# Substitutions in a minibinder against a Natrialbaceae NUDIX domain

The target is a NUDIX domain-containing protein from Natrialbaceae.

Target sequence: MADQSVDDIGSSDTASRANAHAQASVRGLIEDDGRYLVLKHDMPSGPIWGVPGGRATVGENPRAAVAREVFEETRLEVDVGDPLEAFSYTWAGGEKGVVSVIFECTCVGGDLDIEANTDSSEPITAARWLEPDAVDDVPMEGALRRLIRNR

Starting minibinder: GEEEREATENMIYLMDLMIWGYRKFVEENPNFYSSEAAEEFKEIFEDLAEQAKATLEEMEANGEEDTLLYKMLKKAYDEILKILEKLN

The two are predicted to dock like this:
Amino acid sequence: MADQSVDDIGSSDTASRANAHAQASVRGLIEDDGRYLVLKHDMPSGPIWGVPGGRATVGENPRAAVAREVFEETRLEVDVGDPLEAFSYTWAGGEKGVVSVIFECTCVGGDLDIEANTDSSEPITAARWLEPDAVDDVPMEGALRRLIRNR
Amino acid sequence: GEEEREATENMIYLMDLMIWGYRKFVEENPNFYSSEAAEEFKEIFEDLAEQAKATLEEMEANGEEDTLLYKMLKKAYDEILKILEKLN
């Protein structure tokens, strides 16, 4: 009976590598009148503020993905500019990694409405237009904090 | 077809973006190669290389090696392979 578990253990190196993956993510730093949009995400480890965006895959142009995710999460329409910054993090106890690229974005339309977002997998519970000198008011990733502070 | 061309163009755009991100990390982080970020980039590049290789092989089977699209994908693929050598 226990012979099957020994065979599974024998393939553990391959299984751990096959189960590990990292995802590319694209996000938008949206500027309006010298302020930058940040969104409160309720994560298992506590709330953290970030910028709108999501997974990037080979099936979609990355700039189009930024614009789509921004609209879905905020109802804002943006022009997507150049990439500004890249950062990396892990979650789920180190089992899932992310490389995220933040694009410069300019708001060109729409009215902010985070309540229209129906994606419950990353709940957005607040939004704030943050001035660069206020970046220490909320918890956020260091690379993002530094990017906004230096705007 | 047009859908296949757009999918390949989108793959190249993502590959170029990840190459850009890698170079920015290396430039800005003197300990990059011993960091968690290096492992995350390695995993992303391995996945992108596998997908690009499959597309290149399909294009080769269809006689498309002389197209601009093939040459662009091949260039990005070769650059990713060079990066992976550094990440091993």

All structures and effects here are computational: a predicted interface, not an assay, decides each outcome.

## Round 1: p.Tyr13Glu

Tyr13, on the binder's first helix, rests against target Pro62. Against the starting design, our initial reference, p.Tyr13Glu wins on predicted binding by a wide margin and becomes the new reference.

Glu13 keeps the proline contact and hydrogen-bonds to target Asn61, while binder Glu40 gains a hydrogen bond to target Ser88. This spot probably suits a strongly hydrophilic side chain better than an aromatic ring.

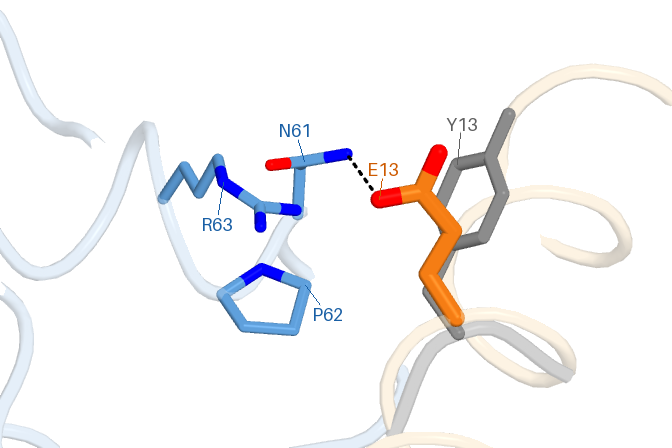
The p.Tyr13Glu site with target Asn61, Pro62 and Arg63; the old side chain is gray, the new one orange and the target's residues blue. Only one of the repeated predictions is pictured each time, with dashes for its possible hydrogen bonds; the text goes by what most predictions agree on, which may be fewer bonds.

## Round 2: p.Ile44Thr

Ile44, on the binder's second helix, lies across target Ala22, Gln23, Ala24 and Val99. The prediction places p.Ile44Thr below the reference, and isoleucine stays.

Thr44 hydrogen-bonds to the backbone of Gln23 but gives up the packing. Binder Leu14 also loses target Ala56 and Thr57, although binder Asn10 and Met18 gain contacts. I read this as a poor exchange of nonpolar coverage for polar bonds.

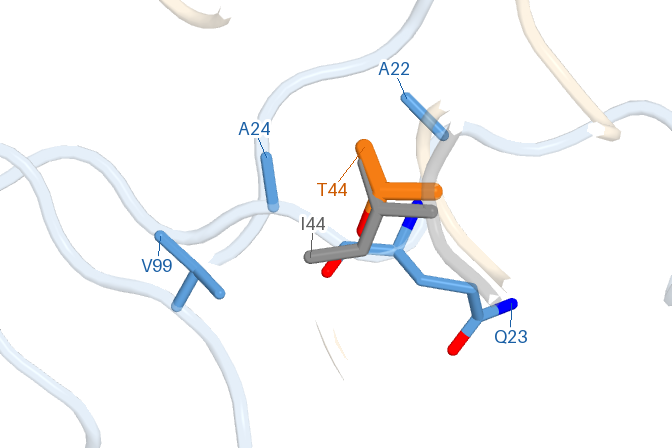
Close-up of p.Ile44Thr with target Ala22, Gln23, Ala24 and Val99.

## Round 3: p.Glu43Asp

Binder Glu43, on the second helix, touches target Ala22 and hydrogen-bonds to its backbone. In the model, p.Glu43Asp neither helps nor hurts binding, so the reference stands.

Asp43 makes the same contacts, which suggests that glutamate's extra methylene is dispensable.

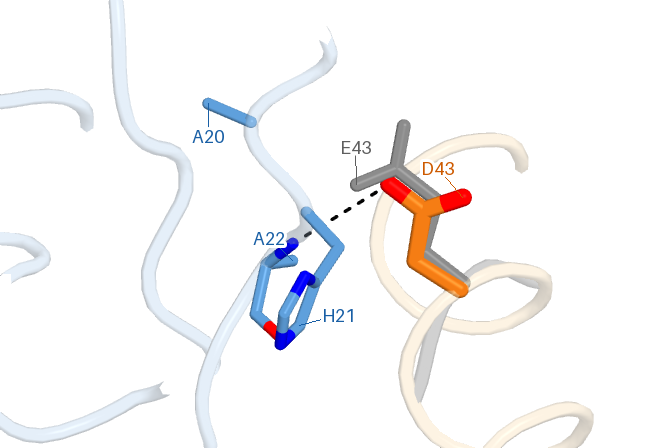
Close-up of p.Glu43Asp with target Ala20, His21 and Ala22.

## Round 4: p.Asn10Gln

Asn10, on the binder's first helix, sits against the target's loop residues Glu60 and Asn61. The p.Asn10Gln variant is predicted to bind more weakly than the reference, and it is dropped.

Gln10 touches the same residues, while the distant bond between binder Glu40 and target Ser88 disappears. The longer side chain may fit the loop less comfortably, but the local contacts do not explain the loss.

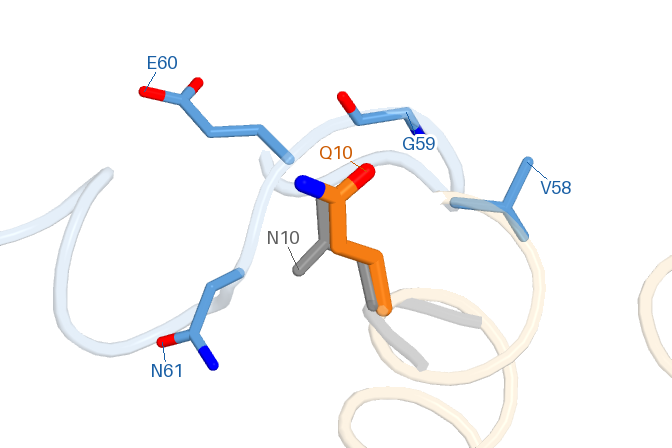
Close-up of p.Asn10Gln with target Val58, Gly59, Glu60 and Asn61.

## Round 5: p.Glu13Arg

This substitution reverses the charge of binder Glu13, which bonds to target Asn61 and touches Pro62. Against the reference, p.Glu13Arg ties on computed binding, and glutamate is retained.

Arg13 lies against both residues without the hydrogen bond, and binder Asn10 gains a bond to the backbone of Asn61. Apparently position 13 needs neither a negative charge nor a hydrogen bond of its own.

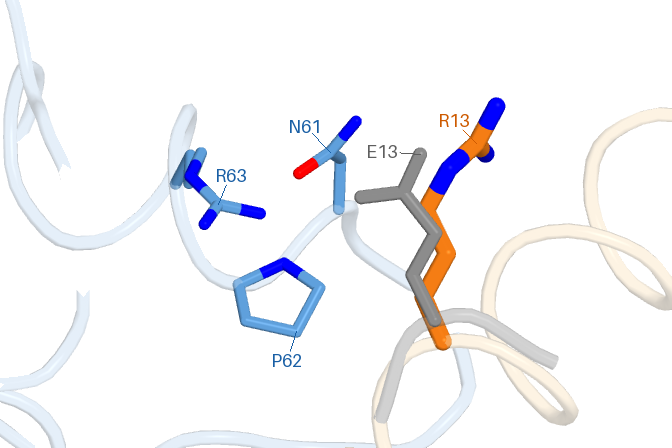
Close-up of p.Glu13Arg with target Asn61, Pro62 and Arg63.

## Round 6: p.Leu14Ile

From the first helix, binder Leu14 reaches target Ala56, Thr57, Val58 and Pro62. Modelling puts p.Leu14Ile far below the reference, so leucine stays.

Ile14 keeps only Pro62, and binder Met11 and Gln51 both lose target Val58, despite new contacts from binder Asn10 and Glu40. The isomers are similarly hydrophobic, so shape is the likely cause: isoleucine branches next to the backbone, whereas leucine carries its bulk farther out, where it can meet the loop.

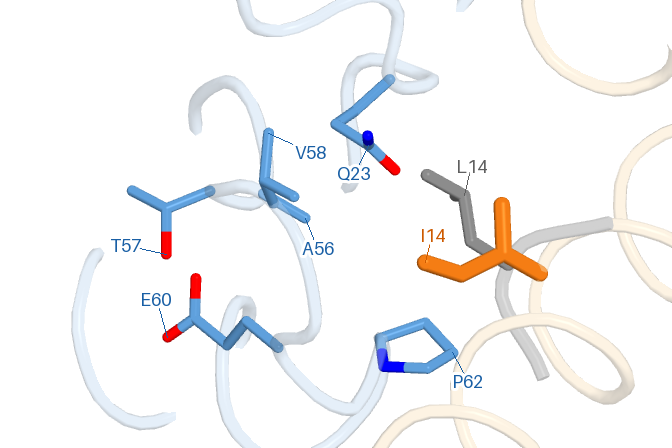
Close-up of p.Leu14Ile with target residues including Ala56, Thr57, Val58 and Pro62.

## Round 7: p.Ile44Ala

Here binder Ile44, which covers target Ala22, Gln23, Ala24 and Val99, is cut back to a methyl group. By prediction, p.Ile44Ala hurts binding and is discarded.

Ala44 only grazes Gln23. Binder Leu14 loses target Thr57 and Val58, and binder Glu40 loses Ala22, while binder Asn10 gains a bond to the backbone of target Gly59. Together with the threonine result, this argues that the site needs nonpolar bulk.

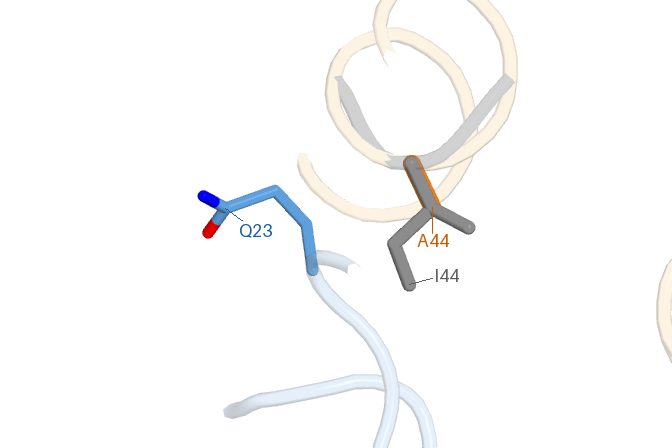
Close-up of p.Ile44Ala with target Gln23, the old binder laid onto the new pose.

## Round 8: p.Glu13Ile

A branched hydrocarbon replaces binder Glu13 beside target Asn61 and Pro62. We should expect weaker binding from p.Glu13Ile than from the reference, which is unchanged.

Ile13 keeps Pro62 but cannot hydrogen-bond to Asn61. Since arginine ties without that bond, the likelier explanation is that this site prefers a hydrophilic residue, which also fits the gain on removing tyrosine.

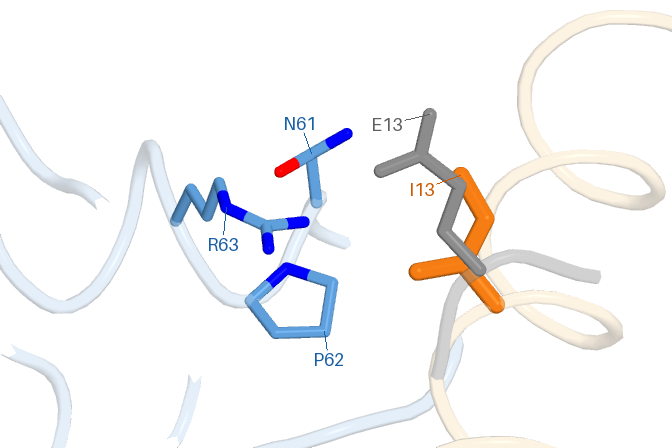
Close-up of p.Glu13Ile with target Asn61, Pro62 and Arg63.

## Round 9: p.Trp20Val

Trp20, on the binder's first helix, spreads over target Pro83, Leu84, Glu85 and Val101. Against the reference, p.Trp20Val loses heavily on predicted binding and goes no further.

The model cannot place this variant reliably on the target, so there are no new contacts to interpret. Valine is presumably too small to cover the surface beneath the indole ring.

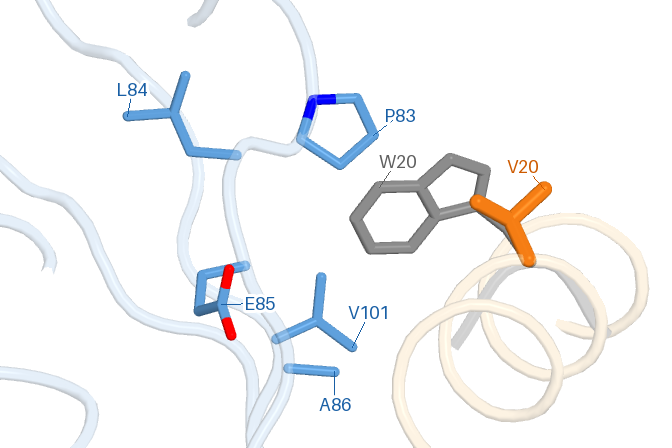
Close-up of p.Trp20Val with target Pro83, Leu84, Glu85, Ala86 and Val101.

## Round 10: p.Asn29Asp

Asn29 lies in a binder loop and has no consistent contact with the target. The calculation places p.Asn29Asp above the reference, and it is carried forward.

Asp29 makes no lasting contact either, and the bond from binder Glu40 to target Ser88 is lost, so that bond appears dispensable. The contacts do not explain the gain; an effect on the binder's own loop is one possibility.

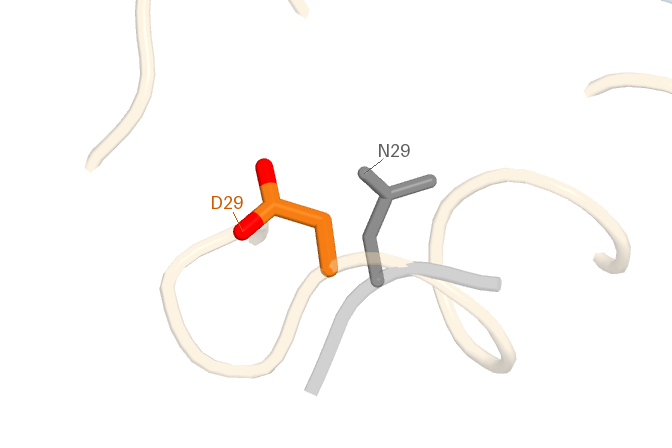
Close-up of p.Asn29Asp, with no target residue near enough to be drawn.

## Round 11: p.Phe41Lys

Phe41, on the binder's second helix, leans on target Val99. In the prediction, p.Phe41Lys hurts binding severely, and phenylalanine stays.

No trustworthy arrangement of the complex emerges. Lysine probably brings a charge into a nonpolar environment, and losing the ring may also disturb the packing between the binder's helices.

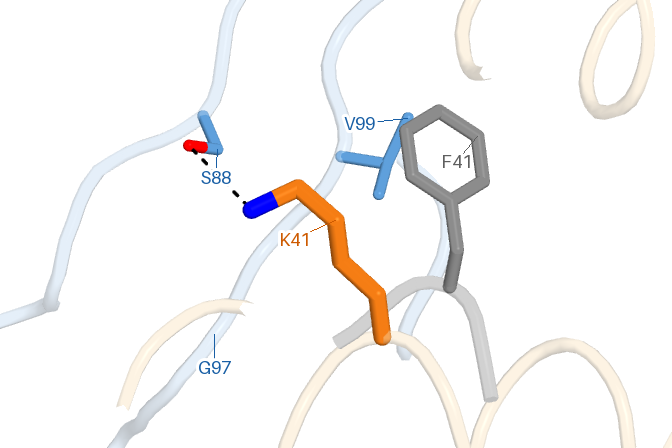
Close-up of p.Phe41Lys with target Ser88, Gly97 and Val99.

## Round 12: p.Glu40Leu

Binder Glu40, also on the second helix, touches target Ala22 and Gly97. The p.Glu40Leu variant is predicted to bind more strongly than the reference, and it takes over that role.

Leu40 keeps those contacts and adds target Thr90 and Val99, while binder Glu36 gains a hydrogen bond to Thr90. These strand residues offer a largely nonpolar surface, which leucine can probably cover without the cost of stripping water from a carboxylate.

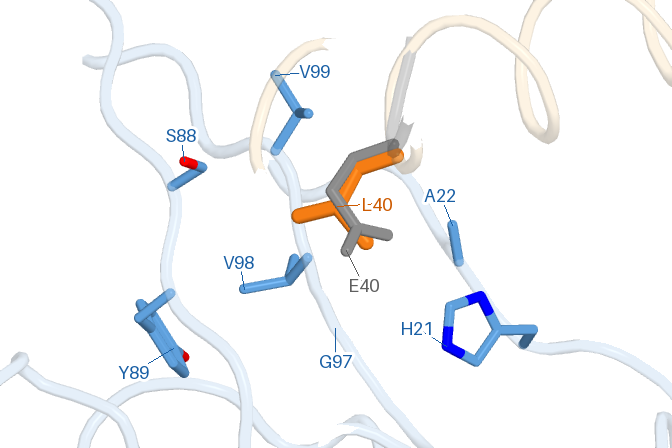
Close-up of p.Glu40Leu with target residues including Ala22, Ser88, Gly97 and Val99.

## Round 13: p.Trp20Arg

This time a long, charged side chain replaces binder Trp20 over target Pro83, Leu84, Glu85 and Val101. Against the reference, p.Trp20Arg loses on modelled binding, so tryptophan remains.

Arg20 settles into no persistent contact, even with Glu85 available for a salt bridge. Taken with valine, this suggests that the patch wants a broad, mostly nonpolar face, which length alone cannot supply.

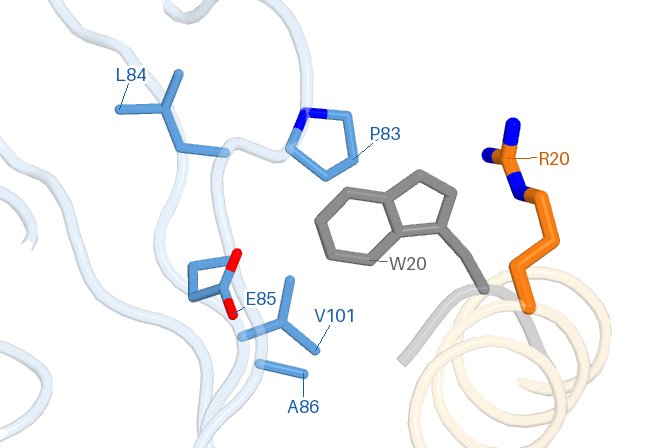
Close-up of p.Trp20Arg with target Pro83, Leu84, Glu85, Ala86 and Val101.

## Round 14: p.Glu43Asp

In the present reference, binder Glu43 touches target His21 and Ala22, hydrogen-bonding to the histidine and to the alanine's backbone. Modelling places p.Glu43Asp level with the reference, and it is not adopted.

Asp43 touches both residues without the hydrogen bonds. Binder Phe25 also loses target Ser88, and binder Leu40 loses Val99. The tie suggests that the bonds at position 43 contribute little.

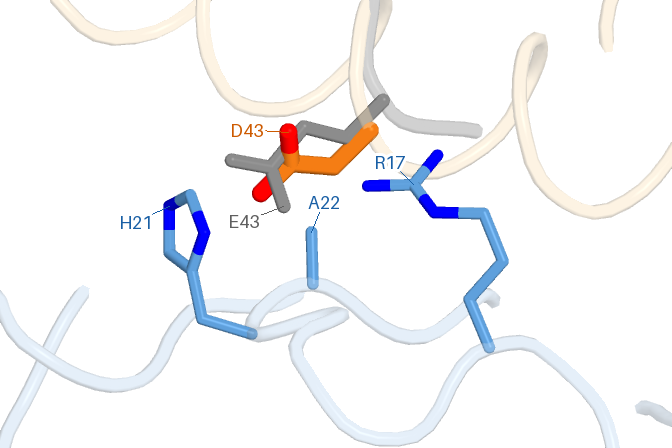
Close-up of p.Glu43Asp with target Arg17, His21 and Ala22.

## Round 15: p.Glu13Asp

This substitution shortens binder Glu13, still bonded to target Asn61 and resting on Pro62. Computationally, p.Glu13Asp neither helps nor hurts binding, and glutamate is kept.

Asp13 preserves both interactions. With glutamate, aspartate and arginine all comparable, hydrophilic character seems to matter more here than length or the sign of the charge.

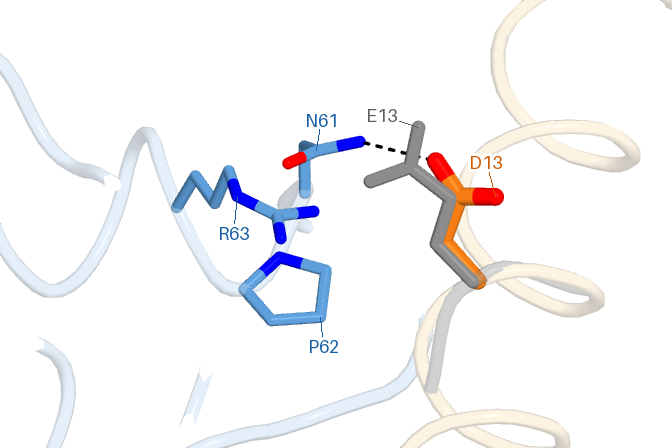
Close-up of p.Glu13Asp with target Asn61, Pro62 and Arg63.

## Round 16: p.Glu36Asp

Glu36, on the binder's second helix, touches and hydrogen-bonds to target Thr90. The p.Glu36Asp variant is expected to bind on par with the reference, which stays in place.

The shorter Asp36 merely brushes Thr90. That hydrogen bond is probably worth little, which also suggests that the gain in round 12 comes mainly from the leucine itself.

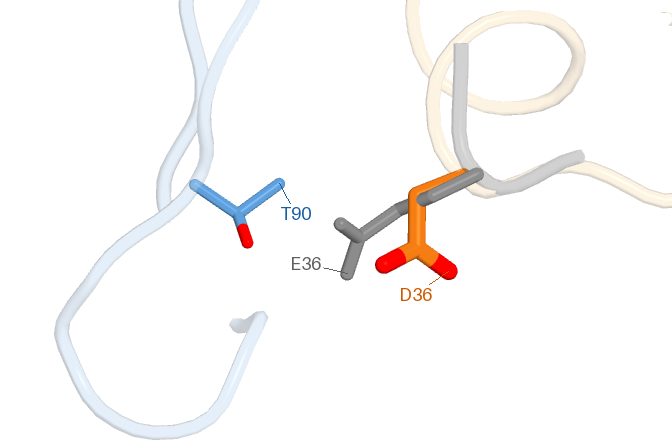
Close-up of p.Glu36Asp with target Thr90.

## Round 17: p.Asn10Asp

Binder Asn10, against target Glu60 and Asn61, takes on a charge with little change in shape. Against the reference, p.Asn10Asp ties on predicted binding and is not carried forward.

Asp10 keeps both contacts and hydrogen-bonds to Asn61, while binder Glu13 forms a salt bridge with target Arg63. Repulsion from Glu60 might offset these additions. Given the loss with glutamine, length seems more important than charge at position 10.

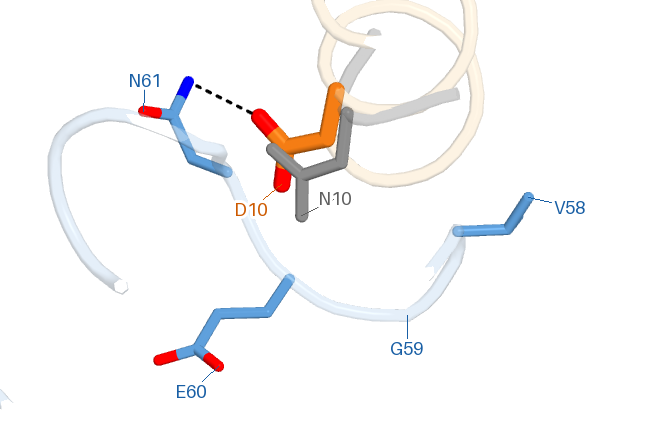
Close-up of p.Asn10Asp with target Val58, Gly59, Glu60 and Asn61.

## The final design: p.Tyr13Glu + p.Asn29Asp + p.Glu40Leu

The best design is the reference established in round 12. It is predicted to bind far better than the starting design, with a confidently modelled interface.

Final sequence: GEEEREATENMIELMDLMIWGYRKFVEEDPNFYSSEAAELFKEIFEDLAEQAKATLEEMEANGEEDTLLYKMLKKAYDEILKILEKLN

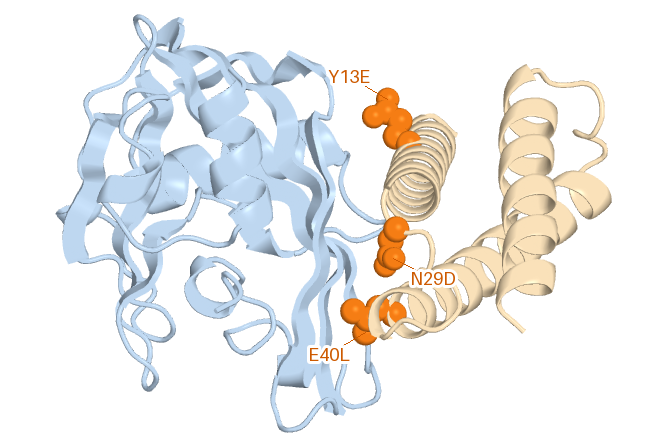
The whole final complex, with the target pale blue, the binder pale orange and the side chains that differ from the start as orange spheres.

## What this target wants from a binder

The predictions favor well-fitted nonpolar side chains on both binder helices. On the first, Leu14 meets the target's Ala56–Val58 loop and Pro62, and Trp20 covers Pro83–Glu85 and Val101. On the second, Leu40, Phe41 and Ile44 gather around target Val99, with Leu40 and Ile44 also reaching Ala22. Binder Met11, Leu17, Met18 and Phe25 add packing, and binder Lys24 pairs with target Glu85, but these positions are untested.

Beside target Asn61, the predictions favor a short polar residue at binder position 10 and a charged one of either sign at 13. Glutamate and aspartate serve equally at 36 and 43, and aspartate is preferred to asparagine at 29 for reasons that remain unclear.

They argue against isoleucine at 14, small or charged replacements at 20, lysine at 41, smaller residues at 44, glutamine at 10, and tyrosine or isoleucine at 13. Above all, they favor preserving nonpolar coverage over trading it for a hydrogen bond.